# Minibinder variants against barstar

The target is the RNase (barnase) inhibitor barstar from Actinomycetes, or possibly one domain of it.

Target sequence: MRLYNGEHYGQTPDDPPGETYELHGNHIVDEASFYCAIGEAVNGPGGYFGASLDALSDCLCGGFGATVPFTLIWHDSDVAREHLTRLMGWEDEQPTYFKSIVDVLQSKGVNTVLR

Starting minibinder sequence: SPLFRATNRAVHGMAKRLRAAGRIEEAAEFFRKAIAIGLKYERTGDEEEMHRLAMEVFREFEKLL

The predicted pose of the binder on its target:
Amino acid sequence: MRLYNGEHYGQTPDDPPGETYELHGNHIVDEASFYCAIGEAVNGPGGYFGASLDALSDCLCGGFGATVPFTLIWHDSDVAREHLTRLMGWEDEQPTYFKSIVDVLQSKGVNTVLR
Amino acid sequence: SPLFRATNRAVHGMAKRLRAAGRIEEAAEFFRKAIAIGLKYERTGDEEEMHRLAMEVFREFEKLL
Repeated sequence: MRLYNGEHYGQTPDDPPGETYELHGNHIVDEASFYCAIGEAVNGPGGYFGASLDALSDCLCGGFGATVPFTLIWHDSDVAREHLTRLMGWEDEQPTYFKSIVDVLQSKGVNTVLR
Repeated sequence: SPLFRATNRAVHGMAKRLRAAGRIEEAAEFFRKAIAIGLKYERTGDEEEMHRLAMEVFREFEKLL
């Protein structure tokens, strides 16, 4: 099986920079549901936009549907803040998974609006 | 790493191919499996395991195309 078959070479171009995507957060209650939700927000139902923080960061470099900078409106973000509480990183700085997501987004040029 | 980046692009490509074939529910199932692998990798750091598991899933879903 060839992993790079056709699809890898950009058969569908990315949205231009400056887009706004709506992330509907009322069902983001675990790490998996976050990735389901952001994939749908960016690429439509069944869409992919990462499956880990490293993959999300890579997606933000281009070729996965969106071009930074863009705006992400995160509705009901308190749901994720209250549930995505796994501590990440090293002992001196241990952000929650929620904080880590926001940090990756902001570091890569996503204007992240928490509502 | 080059292996991680190639795997990430391949997951994206497979999801797009399944959707383009009208296999919307299968694309969602594929994606859920990819998420499980990605979250496991995030906890373990085992890039070779991530790639191996992803290839197993790719083989499964390629049959639909």

Every structure and effect described here comes from computational prediction rather than measurement.

## The outer edges of the interface

Is the R43E variant predicted to bind better than the starting design, our first reference? No, it is predicted to be worse. Binder Arg43, on helix 2, forms a salt bridge with target Glu31 and rests against target Arg86 despite their shared charge. Glutamate keeps no lasting contact, probably because Glu31 now repels it.

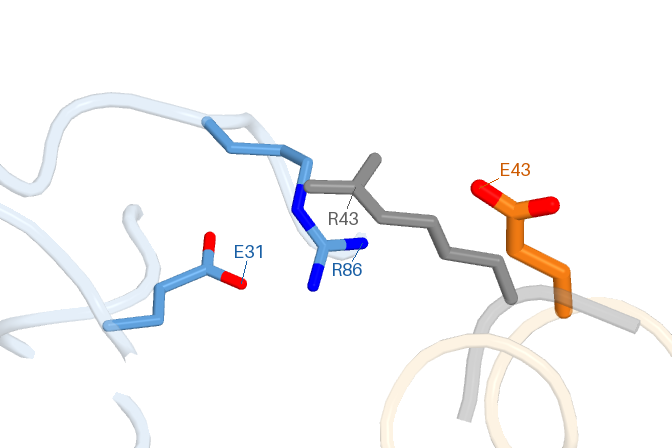
R43E beside target Glu31 and Arg86, with the old side chain gray, the new one orange and target residues blue. Throughout, dashed lines are the polar contacts of just the one model drawn; the text counts only contacts that most of the models share.

What verdict describes the predicted effect of R19Q on binding? Improvement. On binder helix 1, glutamine keeps arginine's hydrogen bonds to the backbone of target Asn43 and Pro45 and adds packing against target Gly46. Binder Ile24 and Ala27 also settle onto this loop, suggesting that the shorter, neutral side chain allows a closer approach. This variant becomes the reference.

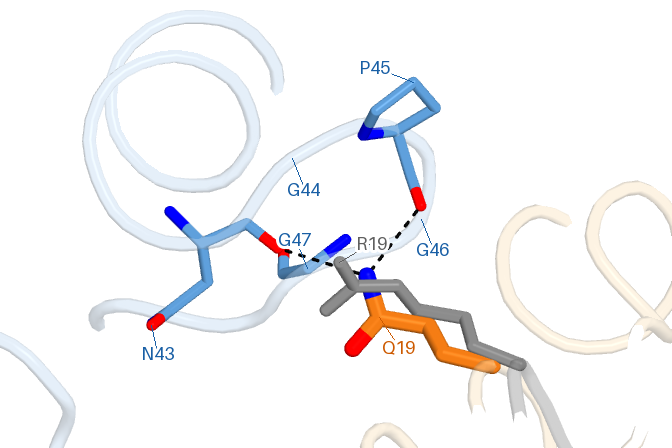
R19Q beside the target loop from Asn43 to Gly47.

Would the A27L variant be expected to outcompete the reference for the target? No, plausibly it would lose. Either side chain on helix 2 touches target Gly46, but with leucine, binder Gln19 and Ile24 lose their packing against that loop. The added bulk may prop the surfaces apart.

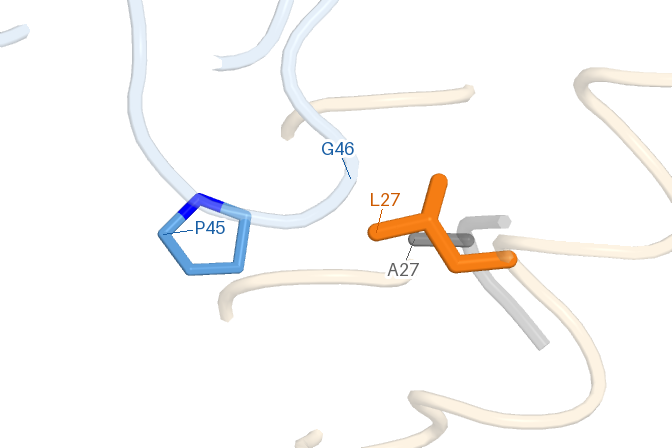
A27L beside target Pro45 and Gly46.

## Along the target's Leu53 to Cys59 helix

Which way does predicted binding move with N8F? Sharply downward. Binder Asn8, on helix 1, hydrogen-bonds to target Tyr48, Asp58 and the backbone of Ala55. Phenylalanine lies against target Tyr48 and Ala51 but cannot make those bonds, which likely leaves polar groups without partners in the middle of the interface.

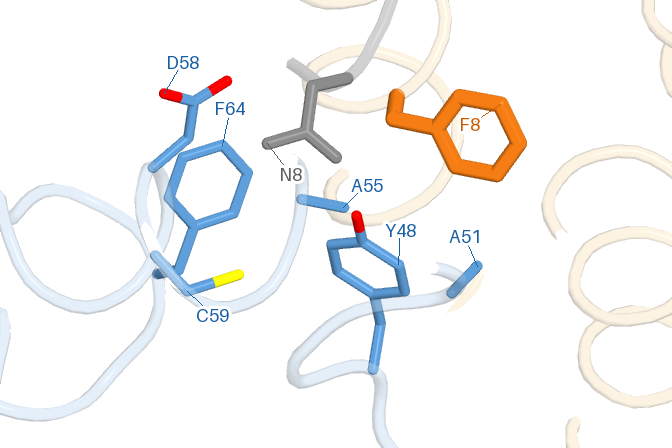
N8F among target Tyr48, Ala51, Ala55, Asp58 and Phe64.

Is the F4Y variant predicted to be the better binder? No, it comes out worse. Binder Phe4, early in helix 1, sits against target Asp54 and Ala55. Tyrosine does too, and adds hydrogen bonds to target Ser52 and the Ala55 backbone. These contacts do not explain the decline, though a new hydrogen bond need not repay the cost of taking a hydroxyl out of water.

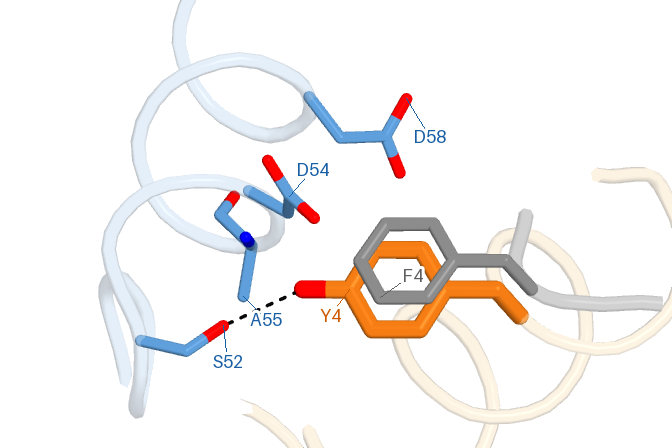
F4Y near target Ser52, Asp54 and Ala55.

What does E42V do to modelled binding? Decline, and a large one. Binder Glu42, on helix 2, forms a salt bridge with target Arg86 and hydrogen bonds with target Tyr97 and the Leu53 backbone. Short, nonpolar valine holds no stable contact. The carboxylate's network appears to outweigh any repulsion from nearby target Glu31.

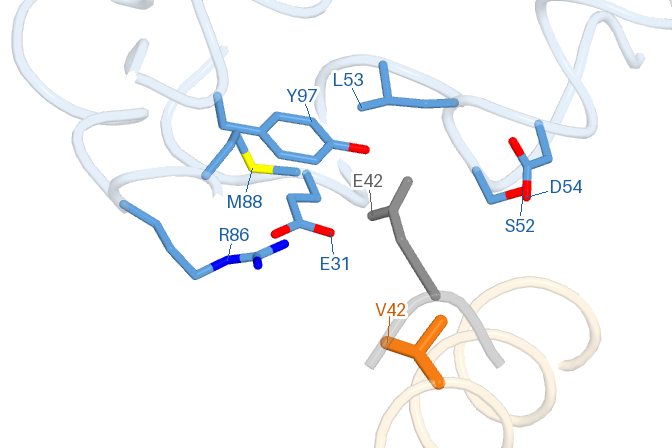
E42V with target Glu31, Leu53, Arg86 and Tyr97.

## The target's loops and their neighbors

Would the R9P variant be expected to outcompete the reference? No, it would plausibly lose by a wide margin. In the reference, binder Arg9 hydrogen-bonds to the backbone of target Gly62 and Gly63 and leans on target Phe64. Proline retains only the Phe64 contact. Lacking a backbone amide hydrogen, it probably also distorts helix 1, which could explain why binder Phe4 and Glu42 lose some packing.

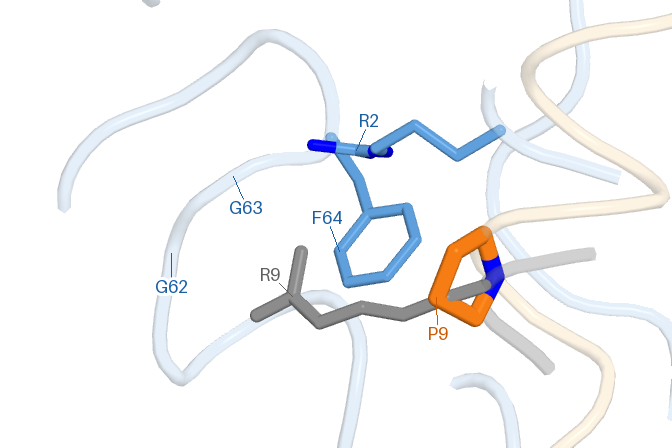
R9P beside target Gly62, Gly63 and Phe64.

In which direction does H12R take computed binding? Steeply downward. Binder His12, on helix 1, nestles against target Tyr48 and Phe64. Arginine leaves Tyr48 and hydrogen-bonds to the target Gly63 backbone, while binder Arg9 loses its own bonds to that loop. The neighboring arginines may compete, where a compact ring fits without interference.

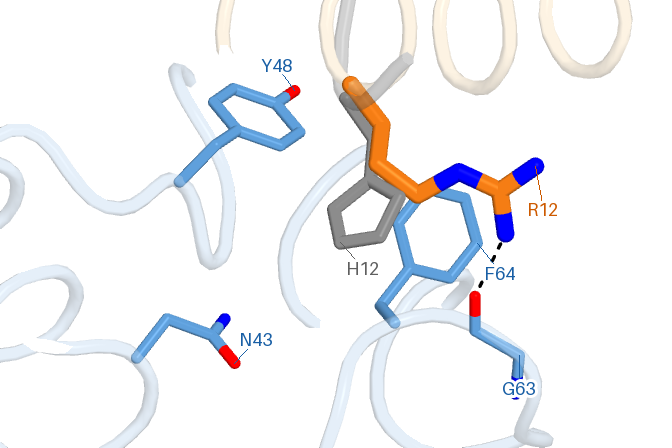
H12R with target Tyr48, Gly63 and Phe64.

Is the Q19E variant predicted to bind better? No, far worse. Glutamine's amide can donate hydrogen bonds to the backbone of target Asn43 and Pro45, as arginine could, but a charged carboxylate cannot. Binder Glu19 only grazes target Gly46, the binder shifts position, and its Ile24 and Ala27 leave the loop. This site seems to need a donor.

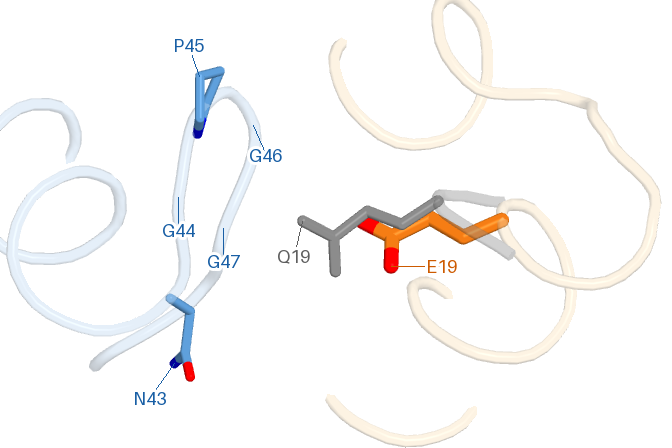
Q19E beside target Asn43, Pro45 and Gly46.

Which word sums up the predicted consequence of E42Y? Decline, by a large margin. Tyrosine is much longer than valine, yet it too finds no consistent partner, and the links to target Arg86, Tyr97 and Leu53 disappear. Together, these substitutions suggest that binder position 42 depends on glutamate's charge and hydrogen-bonding geometry.

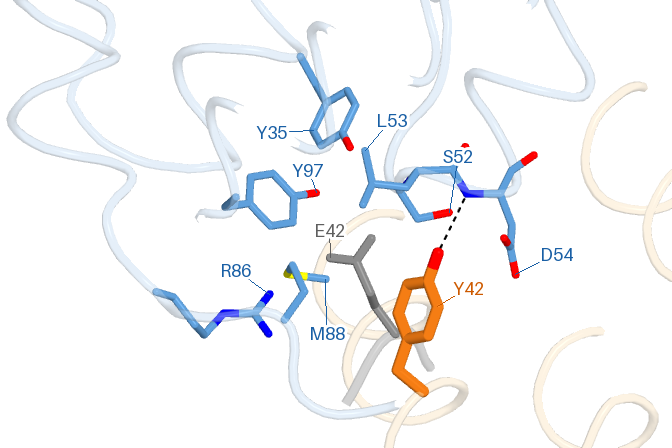
E42Y with target Leu53, Arg86 and Tyr97.

Would the V11K variant be expected to beat the reference to the target? Plausibly not; they look evenly matched. Lysine touches target Tyr48 from helix 1 just as valine does, perhaps because its hydrocarbon stem offers a similar surface. The reference keeps valine.

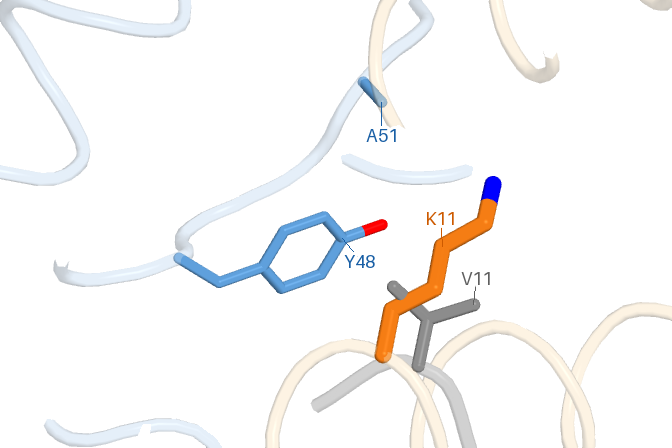
V11K near target Tyr48 and Ala51.

## The binding faces of helices 1 and 2

Where does predicted binding go with F4L? Strongly upward. Leucine stays against target Asp54 and gives up phenylalanine's contact with target Ala55, so the contacts alone do not account for the gain. Given the tyrosine result, a smaller aliphatic side chain may suit this surface better than an aromatic ring. F4L joins R19Q in the reference.

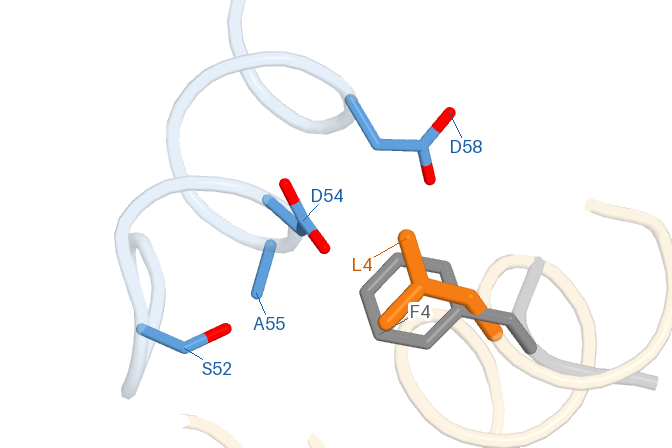
F4L near target Asp54, Ala55 and Asp58.

Is the R9Y variant predicted to be the stronger binder? No, it is predicted to be weaker. In the current reference, binder Arg9 simply rests on target Phe64, and tyrosine does the same, leaving no obvious cause. Arginine's flexibility or positive charge may suit this region.

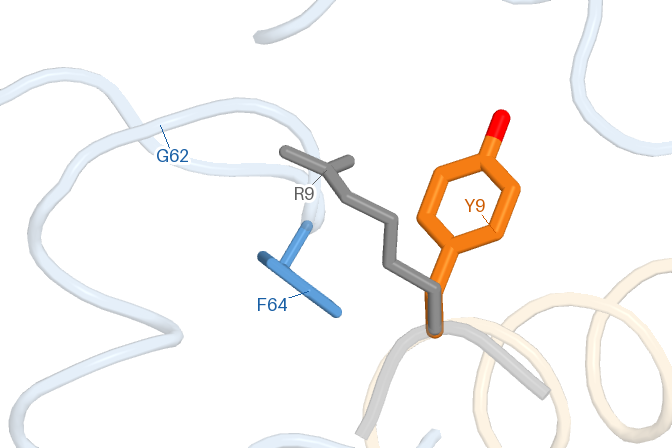
R9Y beside target Gly62 and Phe64.

What word captures the predicted effect of V11I, I24S and F31T together? Improvement. Binder Ile11 maintains the contact with target Tyr48. On helix 2, Ser24 only brushes target Pro45 and Gly46, where isoleucine packed against Pro45. Binder Thr31 gives up phenylalanine's contacts with target Tyr35, Cys36 and Gly47, keeps Tyr48, and hydrogen-bonds to the Gly46 backbone.

Elsewhere, binder Ile35 gains contact with target Ala51, while binder Arg5 loses its salt bridge to target Asp58. Smaller polar residues may suit the loop's exposed backbone, but this variant cannot assign credit to any one substitution. All three pass into the reference.

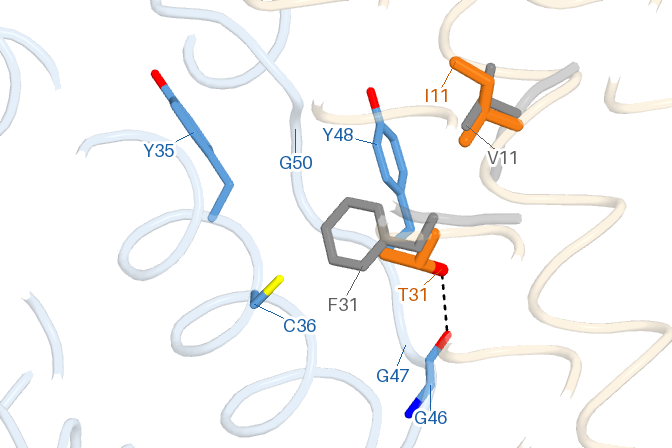
F31T and V11I with target Tyr35, Cys36, Gly46 and Tyr48.

Would the L39R variant be expected to outcompete this reference? Plausibly not; the two look about equal. On helix 2, arginine preserves leucine's packing against target Glu31, Ala32 and Tyr35, adding a salt bridge to Glu31 and a hydrogen bond to target Tyr97. However, it sits near the positive target Arg86, and binder Arg43 loses its own bridge to Glu31. The gains and losses may cancel, and leucine stays.

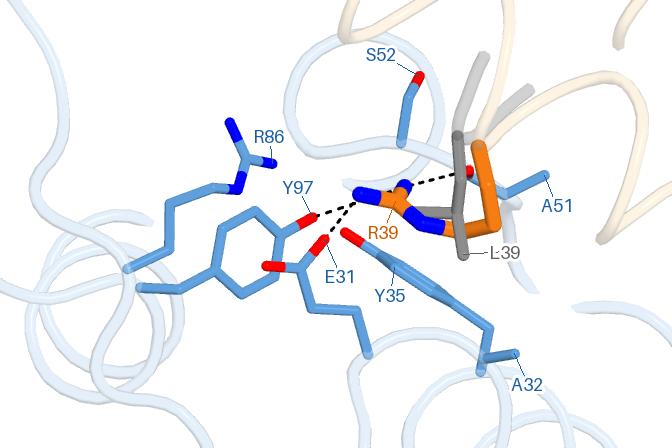
L39R among target Glu31, Tyr35, Arg86 and Tyr97.

## Around target Tyr48 and Asp58

Which way does modelled binding move with N8K, I11L and K16N, all on helix 1? Far downward. Binder Lys8 forms salt bridges with target Asp54 and Asp58 in place of asparagine's hydrogen bonds. Binder Leu11 loses hold of target Tyr48, and position 16 hardly reaches the target before or after. Losing Asn8 is a plausible cause, given N8F, but its share cannot be separated here.

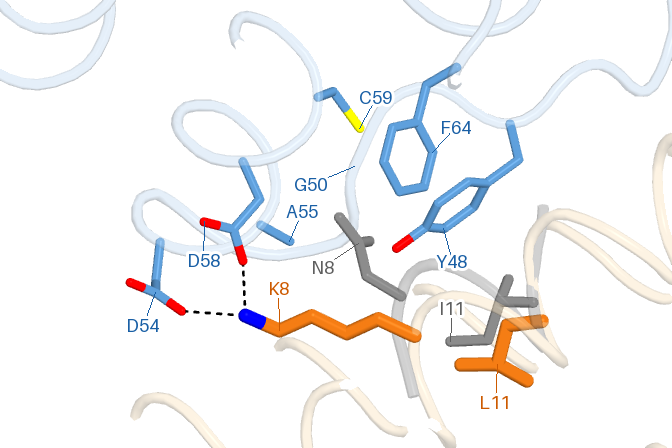
N8K and I11L with target Tyr48, Asp54, Ala55 and Asp58.

Is the I11V variant predicted to bind better? No, it is predicted to be comparable. Both side chains meet target Tyr48, and the reference retains isoleucine. Because this undoes one part of the earlier triple substitution, it suggests that the gain came mainly from I24S, F31T or their combination.

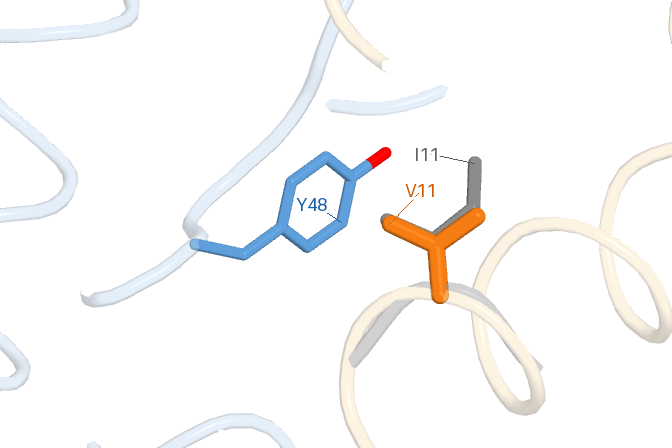
I11V beside target Tyr48.

What is the computed binding consequence of N8L? Decline. Leucine is close to asparagine in size and fits against target Ala55, Asp58 and Phe64, but the hydrogen bonds to target Tyr48, Asp58 and Ala55 are gone. Filling the space at binder position 8 is apparently not enough.

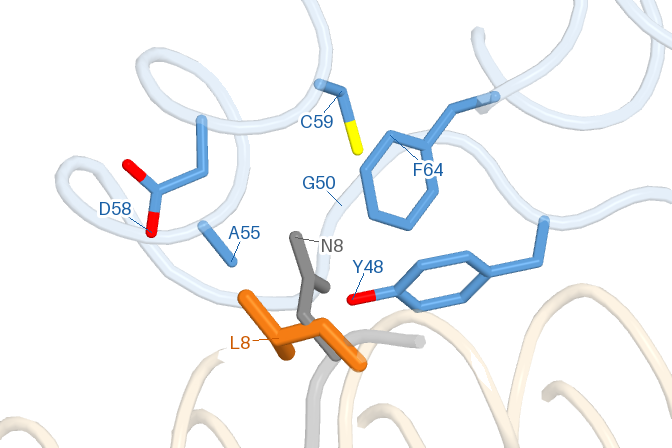
N8L among target Tyr48, Ala55, Asp58 and Phe64.

## The whole interface

The best variant carries F4L, V11I, R19Q, I24S and F31T. It is predicted to bind far better than the starting design, and its interface is modelled with confidence.

Its sequence: SPLLRATNRAIHGMAKRLQAAGRSEEAAEFTRKAIAIGLKYERTGDEEEMHRLAMEVFREFEKLL

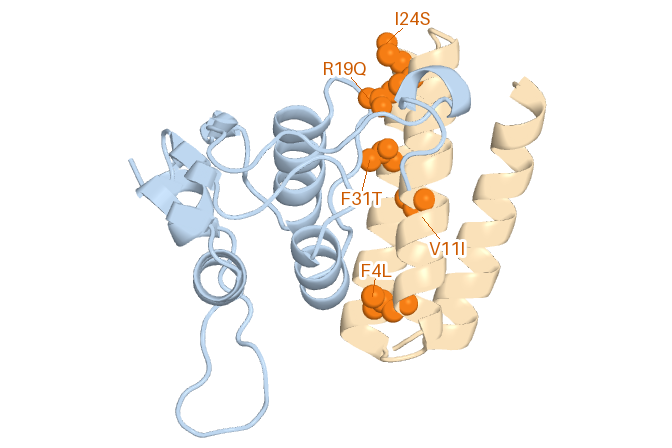
The final complex, with the target pale blue, the binder pale orange and side chains that differ from the start as orange spheres.

On binder helix 1, the predictions favor Asn8 for its hydrogen bonds to target Tyr48, Ala55 and Asp58, and a neutral donor, Gln19, for the backbone of target Asn43 and Pro45. They prefer leucine to the aromatic residues tried at position 4, and favor Arg9 and His12 beside target Phe64. Position 11 is more forgiving, with isoleucine and lysine each performing about as well as valine.

On binder helix 2, they favor Glu42 facing target Arg86 and Tyr97, and Arg43 facing target Glu31. Near target Pro45 and Gly46, they prefer a small Ala27, with Ser24 and Thr31 supported only as a pair. Binder Ile35 and Leu39 supply packing against target Ala32 and Tyr35, although arginine is tolerated at 39.

The predictions argue against proline or tyrosine at binder position 9, arginine at 12, negative charge at 19 or 43, and added bulk at 27. They also disfavor trading the polar networks of binder Asn8 and Glu42 for hydrophobic or aromatic side chains.